# Mutations at the interface between a minibinder and a type I restriction enzyme R subunit

Target sequence, from a bacterial type I restriction enzyme R subunit: MVARNPTRTDFLERFQKLIDGYNNGSQNIEAFFNALMRLAEELSEEEQKAIREGLNEEEKALFDILTKPEPELTEKEIEQVKAVARSLLQTLKDEKLVLDWTKKEQARGAVRQVIEVMLDQGLPDAYDEETFYRKCDGLYRHVFDAYQGGPQGIYEAA

Starting minibinder, 63 residues: MKTIKELVKEEVDETEEEIANTIKMNGGNPEVLEVNLLSMVLQYSEEAPDYVIKKYEEQLEEQ

Backbone model:
Amino acid sequence: MVARNPTRTDFLERFQKLIDGYNNGSQNIEAFFNALMRLAEELSEEEQKAIREGLNEEEKALFDILTKPEPELTEKEIEQVKAVARSLLQTLKDEKLVLDWTKKEQARGAVRQVIEVMLDQGLPDAYDEETFYRKCDGLYRHVFDAYQGGPQGIYEAA
Amino acid sequence: MKTIKELVKEEVDETEEEIANTIKMNGGNPEVLEVNLLSMVLQYSEEAPDYVIKKYEEQLEEQ
């Protein structure tokens, strides 16, 4: 995912600098958005396409649960749901899917809570209350089945 | 009835809100944040002009 000009570390440093400027107030959201667009333009067409299509296998599984068979989403809303899938999976792996978490009541509760909190924060209004909780249940069941052994789950270490 | 300029501003404002929300939601993994934000700005660049034009035309039909 690194831009073809710099190394991945250099690209990430430039990106982090933009984030820091926004977070500390030295750069407003309009300037941040424009700078982010210019950074995206440095990517090759192939890199841009990969980002637009880009869900890995594990993220795609979450995305499919969130979007199928319902609700119908606009293309903008689809991007919001992709962002939720990426962020939720990474948060689970980094913080909650400890070894043998399915055997520990407190760890199971933490996983459930993260799913509900992050879906509530990230999903568009197209998800009504009934659909929202059904998706939370579907994600929890999938994570329970696929990640019983921890963050690697049923997927191969790359 | 909104002008094209007003509709463009609304689309930019909505995109900016989603960017801010993504930064707030995205925990501590900068690579995930990068992908999420770049995906959003690329979708905006590709789709927003058509979306704005569509909304403007719908307003004319509601007259």

The site was almost entirely helical. On the target, a hydrophobic surface that included F11, F15, F32, F33 and L36 was accompanied by polar residues such as R52, K76, E79, R86 and S87. The binder met it with two helices and their connecting loop. All structures and binding effects were predicted by computation, and none was measured. Each candidate was made from the best design so far, called the reference, and compared with it.

## The ends of binder helix 2

When P30I was made in the starting binder, predicted binding went down sharply. Binder P30, at the start of helix 2, had only grazed target F15 and Q16, and the mutant could not be placed reliably on the target. Such faint contacts did not explain the loss; proline may instead have helped shape the turn into the helix.

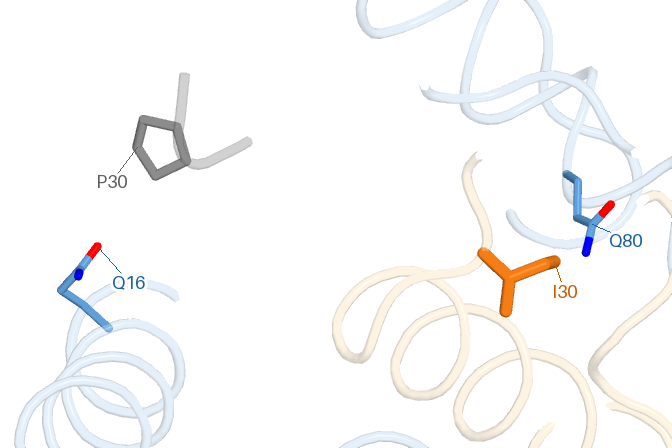
P30I overlaid on the reference pose with target Q16 and Q80, showing the old side chain in gray, the new one in orange and target residues in blue. Each close-up shows one of several predicted models, with close polar atoms joined by dashes; only those that persist from model to model count as bonds in the text.

Per the model, binding after E46G moved downward. Binder E46 had formed a salt bridge with target R52, and the glycine candidate had no dependable binding geometry. Removing the charge and introducing a flexible residue into a helix could both have contributed.

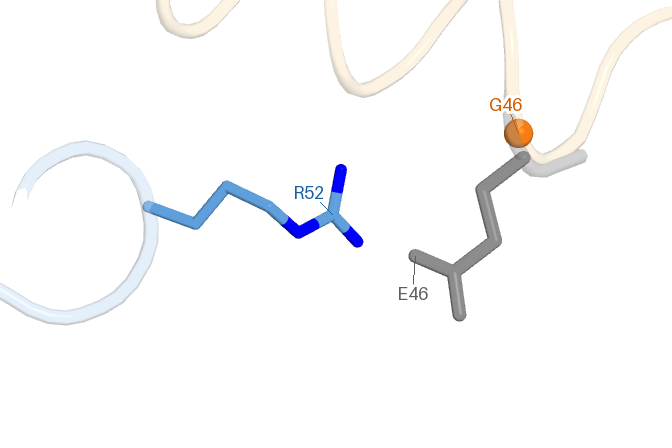
E46G with target R52.

When Y51R was introduced, the modelled complex was tighter, and this candidate became the reference. Binder Y51 had made marginal contact with target K76, and the arginine lay near the same lysine. Neighboring positive charges would ordinarily repel, so the local contacts did not account for the gain.

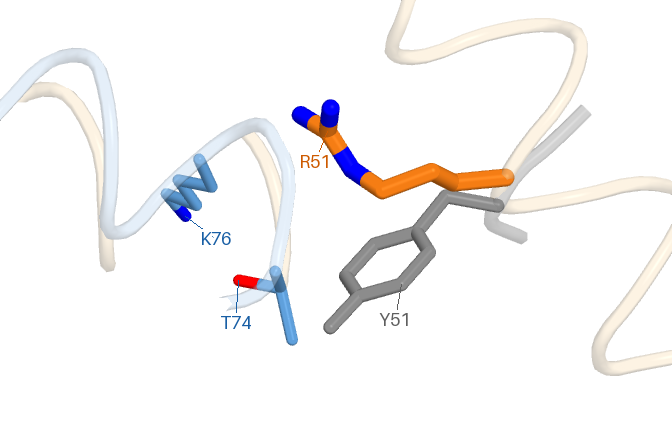
Y51R with target T74 and K76.

For E46W, the predicted binding outlook was neutral, and the reference was kept. Tryptophan gave up the salt bridge to target R52, but lay against target Q48 and R52 and hydrogen-bonded to Q48. Elsewhere, binder R51 gained a salt bridge to target E75, while binder E18 and N21 lost hydrogen bonds. The new interactions plausibly offset those lost.

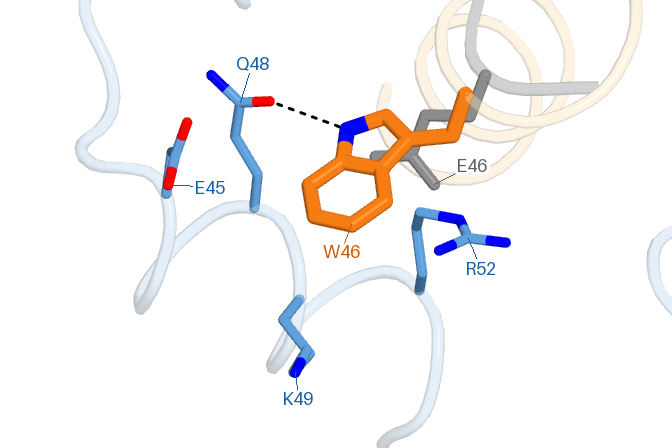
E46W with target E45, Q48, K49 and R52.

## Binder helix 1 and accompanying helix 2 positions

With E11D and R51D together, the binder's predicted hold on the target loosened greatly. Binder E11 had formed a salt bridge with target K76, and binder R51 had sat near that lysine. Although aspartates might seem suited to a positive neighbor, no reliable complex emerged, and the loss could not be assigned to either mutation.

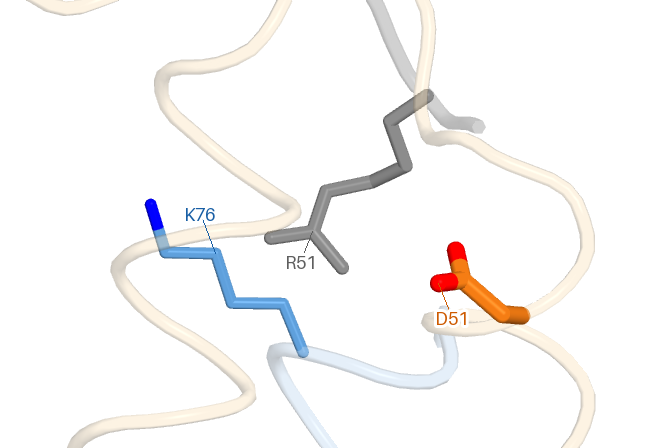
R51D overlaid on the reference pose, with target K76.

Making E16N in the reference lowered predicted binding. Binder E16 had rested against target I29, E30 and F33. Asparagine still touched I29 and F33 and removed the like-charge pairing with E30, so the contacts offered no clear cause. The shorter side chain may have covered the hydrophobic patch less well.

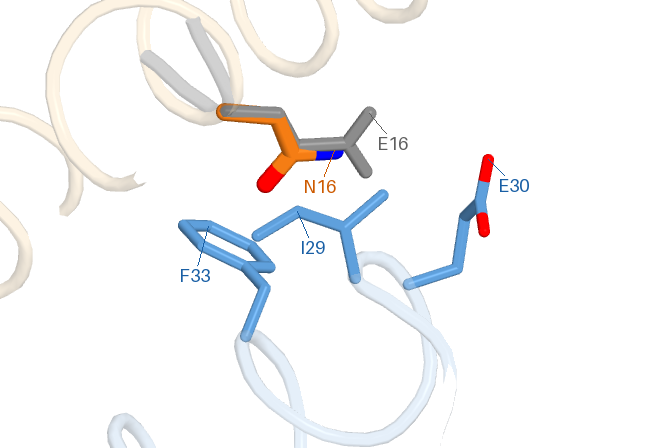
E16N with target I29, E30 and F33.

After I23Y and V35R, computed binding moved downward relative to the reference. Binder I23 had nestled among target I19, Y22 and F32; tyrosine kept only I19 of these and hydrogen-bonded to target N23. Binder R35 gained a salt bridge to target E59 and a hydrogen bond to the backbone of target G54, but placed a positive charge against target R86, the valine's former partner. Lost hydrophobic contact, repulsion or both may have outweighed the new polar bonds.

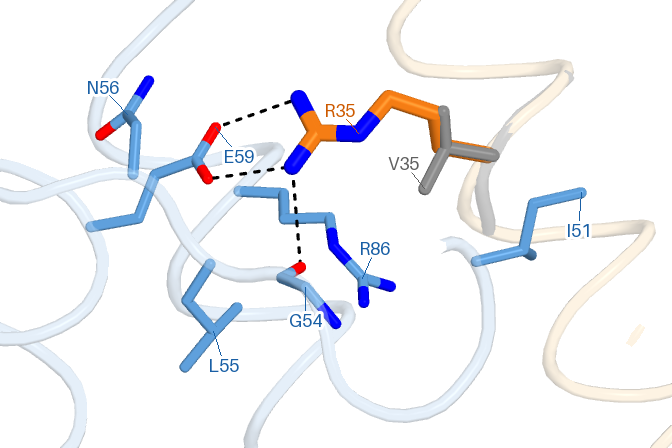
V35R with target I51, G54, L55, N56, E59 and R86.

## The binder loop and the surface around target R52

Once N29K and L42I were introduced, the complex was predicted to be tighter, and both were carried forward. In the binder loop, K29 leaned on target Q90 as the asparagine had. Binder I42 retained target Q48, I51 and R52 but no longer reached A40, and binder E18 and N21 lost hydrogen bonds. These changes did not explain the improvement, and neither mutation was tested alone.

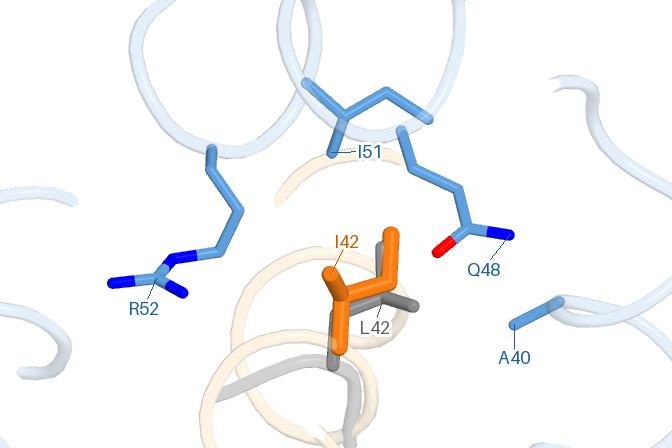
L42I with target A40, Q48, I51 and R52.

The computed outlook for Q43Y was negative. Binder Q43 had contacted target R52 and E79, whereas tyrosine lay against target E75 and E79. An aromatic ring may have suited this acidic surface less well than the smaller, flexible amide.

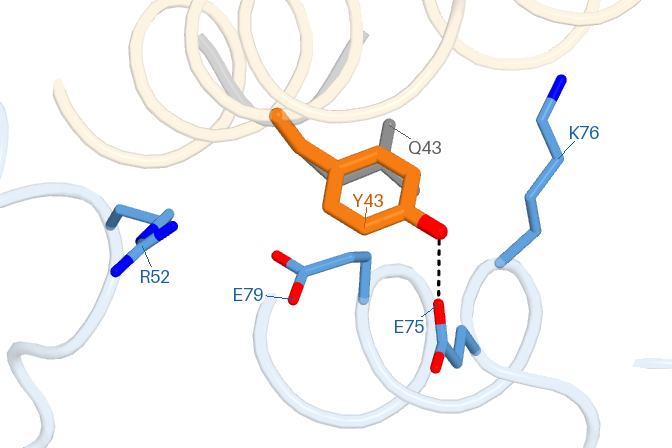
Q43Y with target R52, E75, K76 and E79.

## The target's aromatic surface

With E16D and L38I, the modelled grip on the target slackened markedly. Binder D16 kept target I29 but lost F33. Binder I38 retained the leucine's contacts with target F11, A40 and I51 and added F15. The shortened acid or the β-branched isoleucine, which is less favorable in a helix, could have been responsible; this candidate did not separate them.

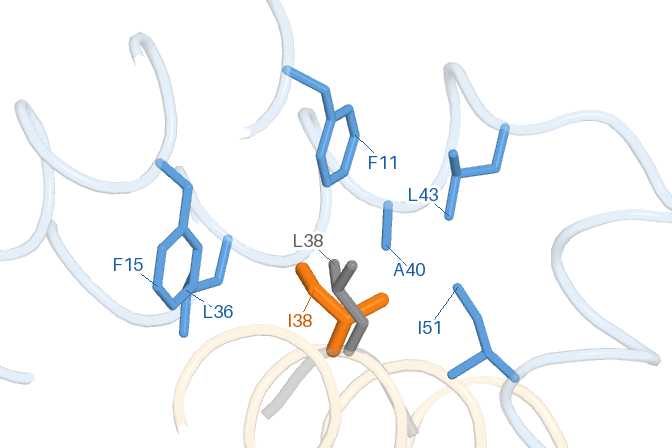
L38I with target F11, F15, L36, A40, L43 and I51.

When E16Y and I19M were made together, expected binding fell steeply. In the reference, binder E16 and I19 both lay against target I29 and F33, and the isoleucine also reached target F32. The mutant's placement was too uncertain to assign contacts. A bulky ring and a longer, more flexible neighbor may have disturbed the fit at this shared patch.

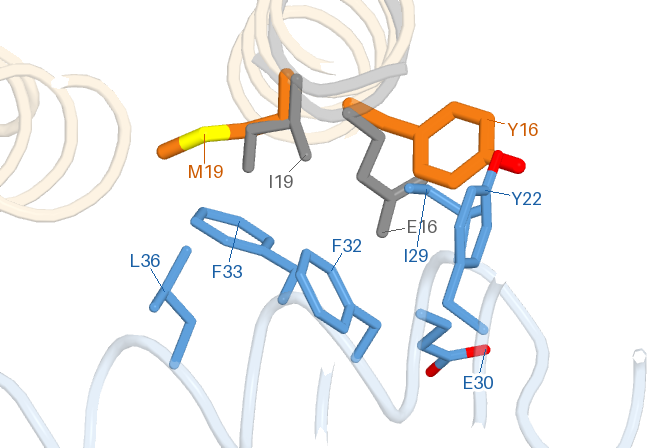
E16Y and I19M overlaid on the reference pose, with target Y22, I29, E30, F32, F33 and L36.

According to the model, binding after E16R and M40V moved far below the reference. Binder R16 preserved contact with target I29 and F33 and formed a salt bridge with target E30. Binder M40 had only brushed target A83, and valine made no consistent contact. The interface gave little reason for so large a loss. Valine might have destabilized helix 2, but its effect was not isolated.

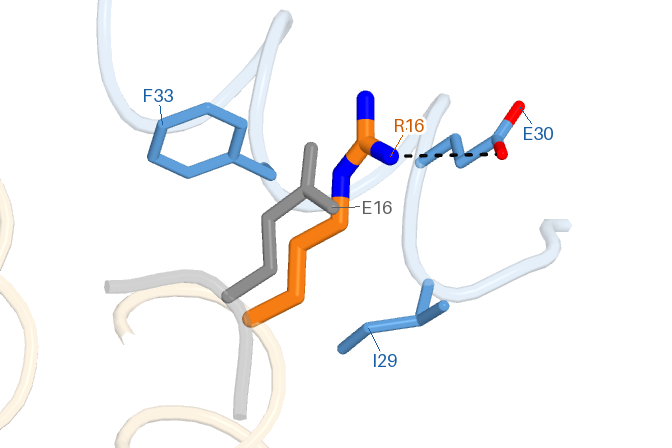
E16R with target I29, E30 and F33.

On introduction of E34M, the computed complex was tighter, and the candidate became the reference. Binder E34 had formed a salt bridge with target R8 while lying against target F11 and F15. Methionine lost the bridge, kept both rings and added target L12. Binder E31 also gained contact with L12, while binder L38 lost target F11. A nonpolar side chain probably suited this patch because it avoided the cost of partly burying a charge.

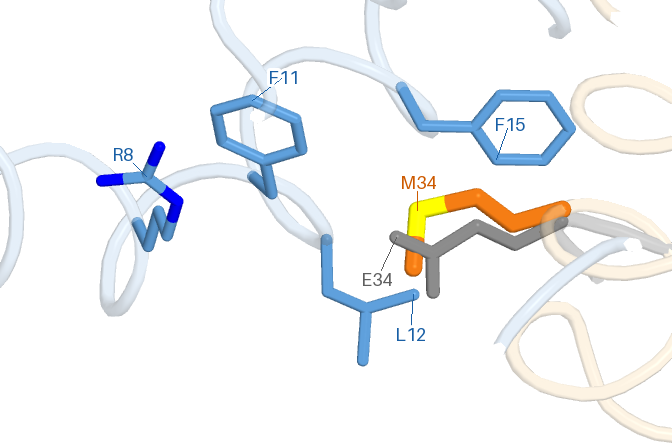
E34M with target R8, F11, L12 and F15.

## The target helix from A83 to E95

For N36W with L37M, the predicted outlook was strongly negative. Binder N36 had hydrogen-bonded to target R86, S87 and the backbone of A83; tryptophan lost these bonds and simply rested on R86. At binder position 37, methionine kept target F15 and L36 but lost F32. Binder V32 and V35 also lost contact with target R86. Disruption of the polar network was a plausible cause, although the change at 37 may have contributed.

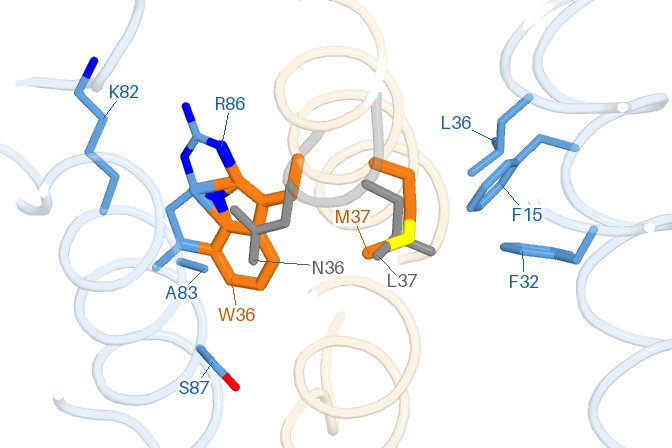
N36W and L37M with target F15, F32, L36, A83, R86 and S87.

With G27P, the binder's computed hold was essentially unchanged, and the mutation was not adopted. Binder G27 had only skimmed target T91 and E95, and proline found no lasting partner. This loop position apparently contributed little directly and could accept a rigid residue.

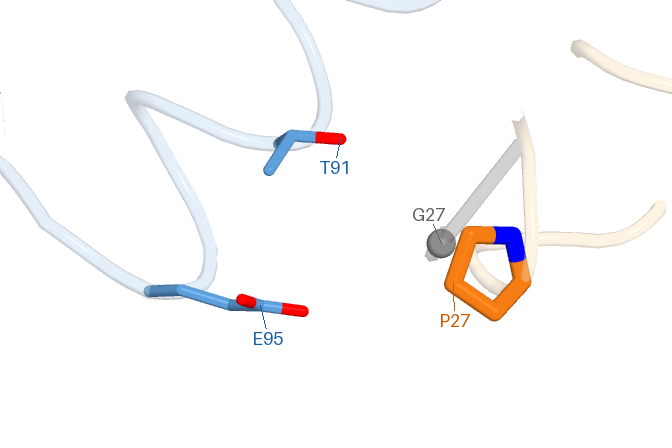
G27P with target T91 and E95.

Making G27S and N36F reduced predicted binding. Binder S27 hydrogen-bonded to target D94 and touched E95. Binder F36 exchanged the asparagine's hydrogen bonds for contacts with target L55, L89, Q90 and K93. In helix 1, binder E14, E18 and M25 lost target K76, Q80 and V84, respectively. Such widespread changes suggested that the binder had shifted to a less favorable position, though neither mutation could be singled out.

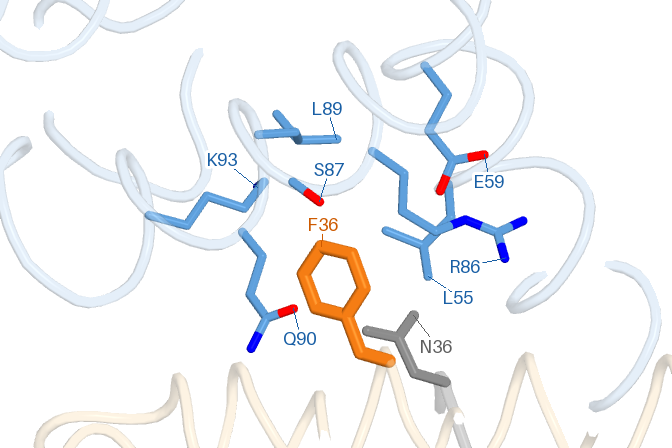
N36F with target L55, R86, S87, L89, Q90 and K93.

## The patch at target I29 and F33

Modelled binding after E16H moved neither up nor down appreciably, and the reference stood. Histidine kept the glutamate's contacts with target I29 and F33 and added E30, while binder V12 lost target F33. A negative charge therefore appeared unnecessary at binder position 16.

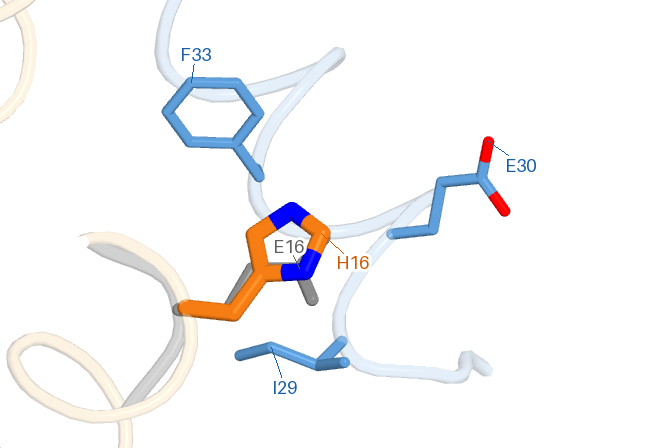
E16H with target I29, E30 and F33.

When E16D was introduced alone, the predicted complex was weaker. Aspartate retained the charge and the contact with target I29 but no longer reached F33. Together with the asparagine and histidine results, this suggested that reach mattered more than charge. The loss was smaller than for E16D with L38I, hinting that L38I had carried its own cost, although the references differed.

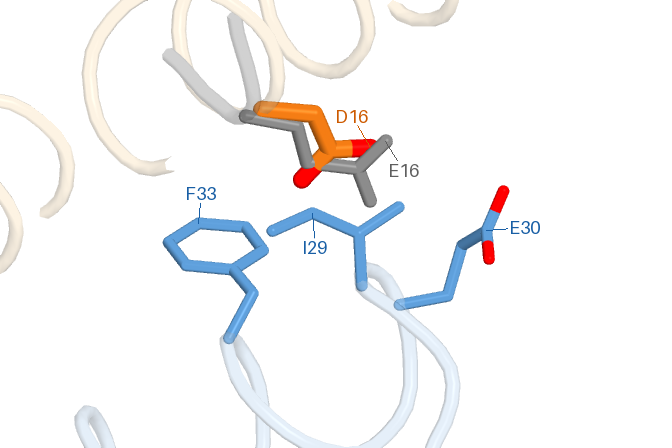
E16D with target I29, E30 and F33.

## The whole interface

The best design was the E34M candidate, which also carried Y51R, N29K and L42I. Its predicted binding ranked far above that of the start, and its interface was modelled with confidence.

Final sequence: MKTIKELVKEEVDETEEEIANTIKMNGGKPEVLMVNLLSMVIQYSEEAPDRVIKKYEEQLEEQ

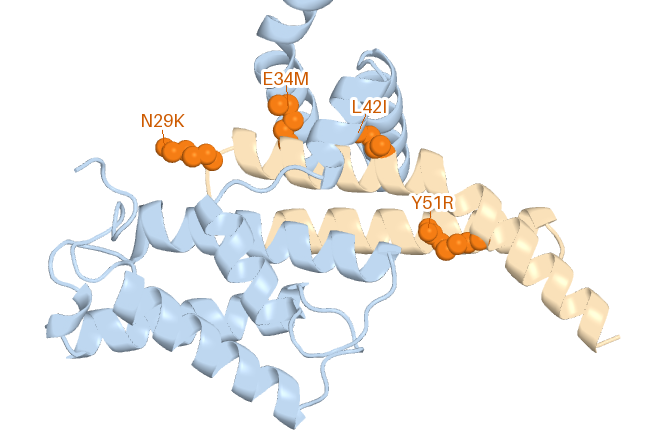
The final complex, with the target in pale blue, the binder in pale orange and the side chains changed by N29K, E34M, L42I and Y51R as orange spheres.

The predictions favored a hydrophobic binder face against the target's aromatic surface. Binder I19, I23, L33, L37, V41 and Y44 together covered target F15, F32, F33 and their neighbors, and methionine was preferred to glutamate at binder position 34, beside target F11, L12 and F15. Binder position 16 appeared to need enough reach to cover target I29 and F33, with glutamate or histidine favored over aspartate or asparagine.

On the polar side, the favored designs kept a small hydrogen-bonding amide at binder position 36 for target A83, R86 and S87, and glutamates at binder positions 11 and 14 for target K76. Binder position 46 appeared to need a side chain that engaged target R52, through either charge or a broad ring. Binder R51 and the K29/I42 pair were also favored, for reasons the contacts left open.

The predictions argued against isoleucine at binder position 30, tyrosine at 43 and glycine at 46. Candidates with aromatic residues at 23 or 36, β-branched residues at 38 or 40, aspartates at 11 and 51, or E16Y with I19M also fared poorly, although that evidence came from paired mutations. Added salt bridges or hydrogen bonds did not ensure better predicted binding when existing contacts were lost alongside them.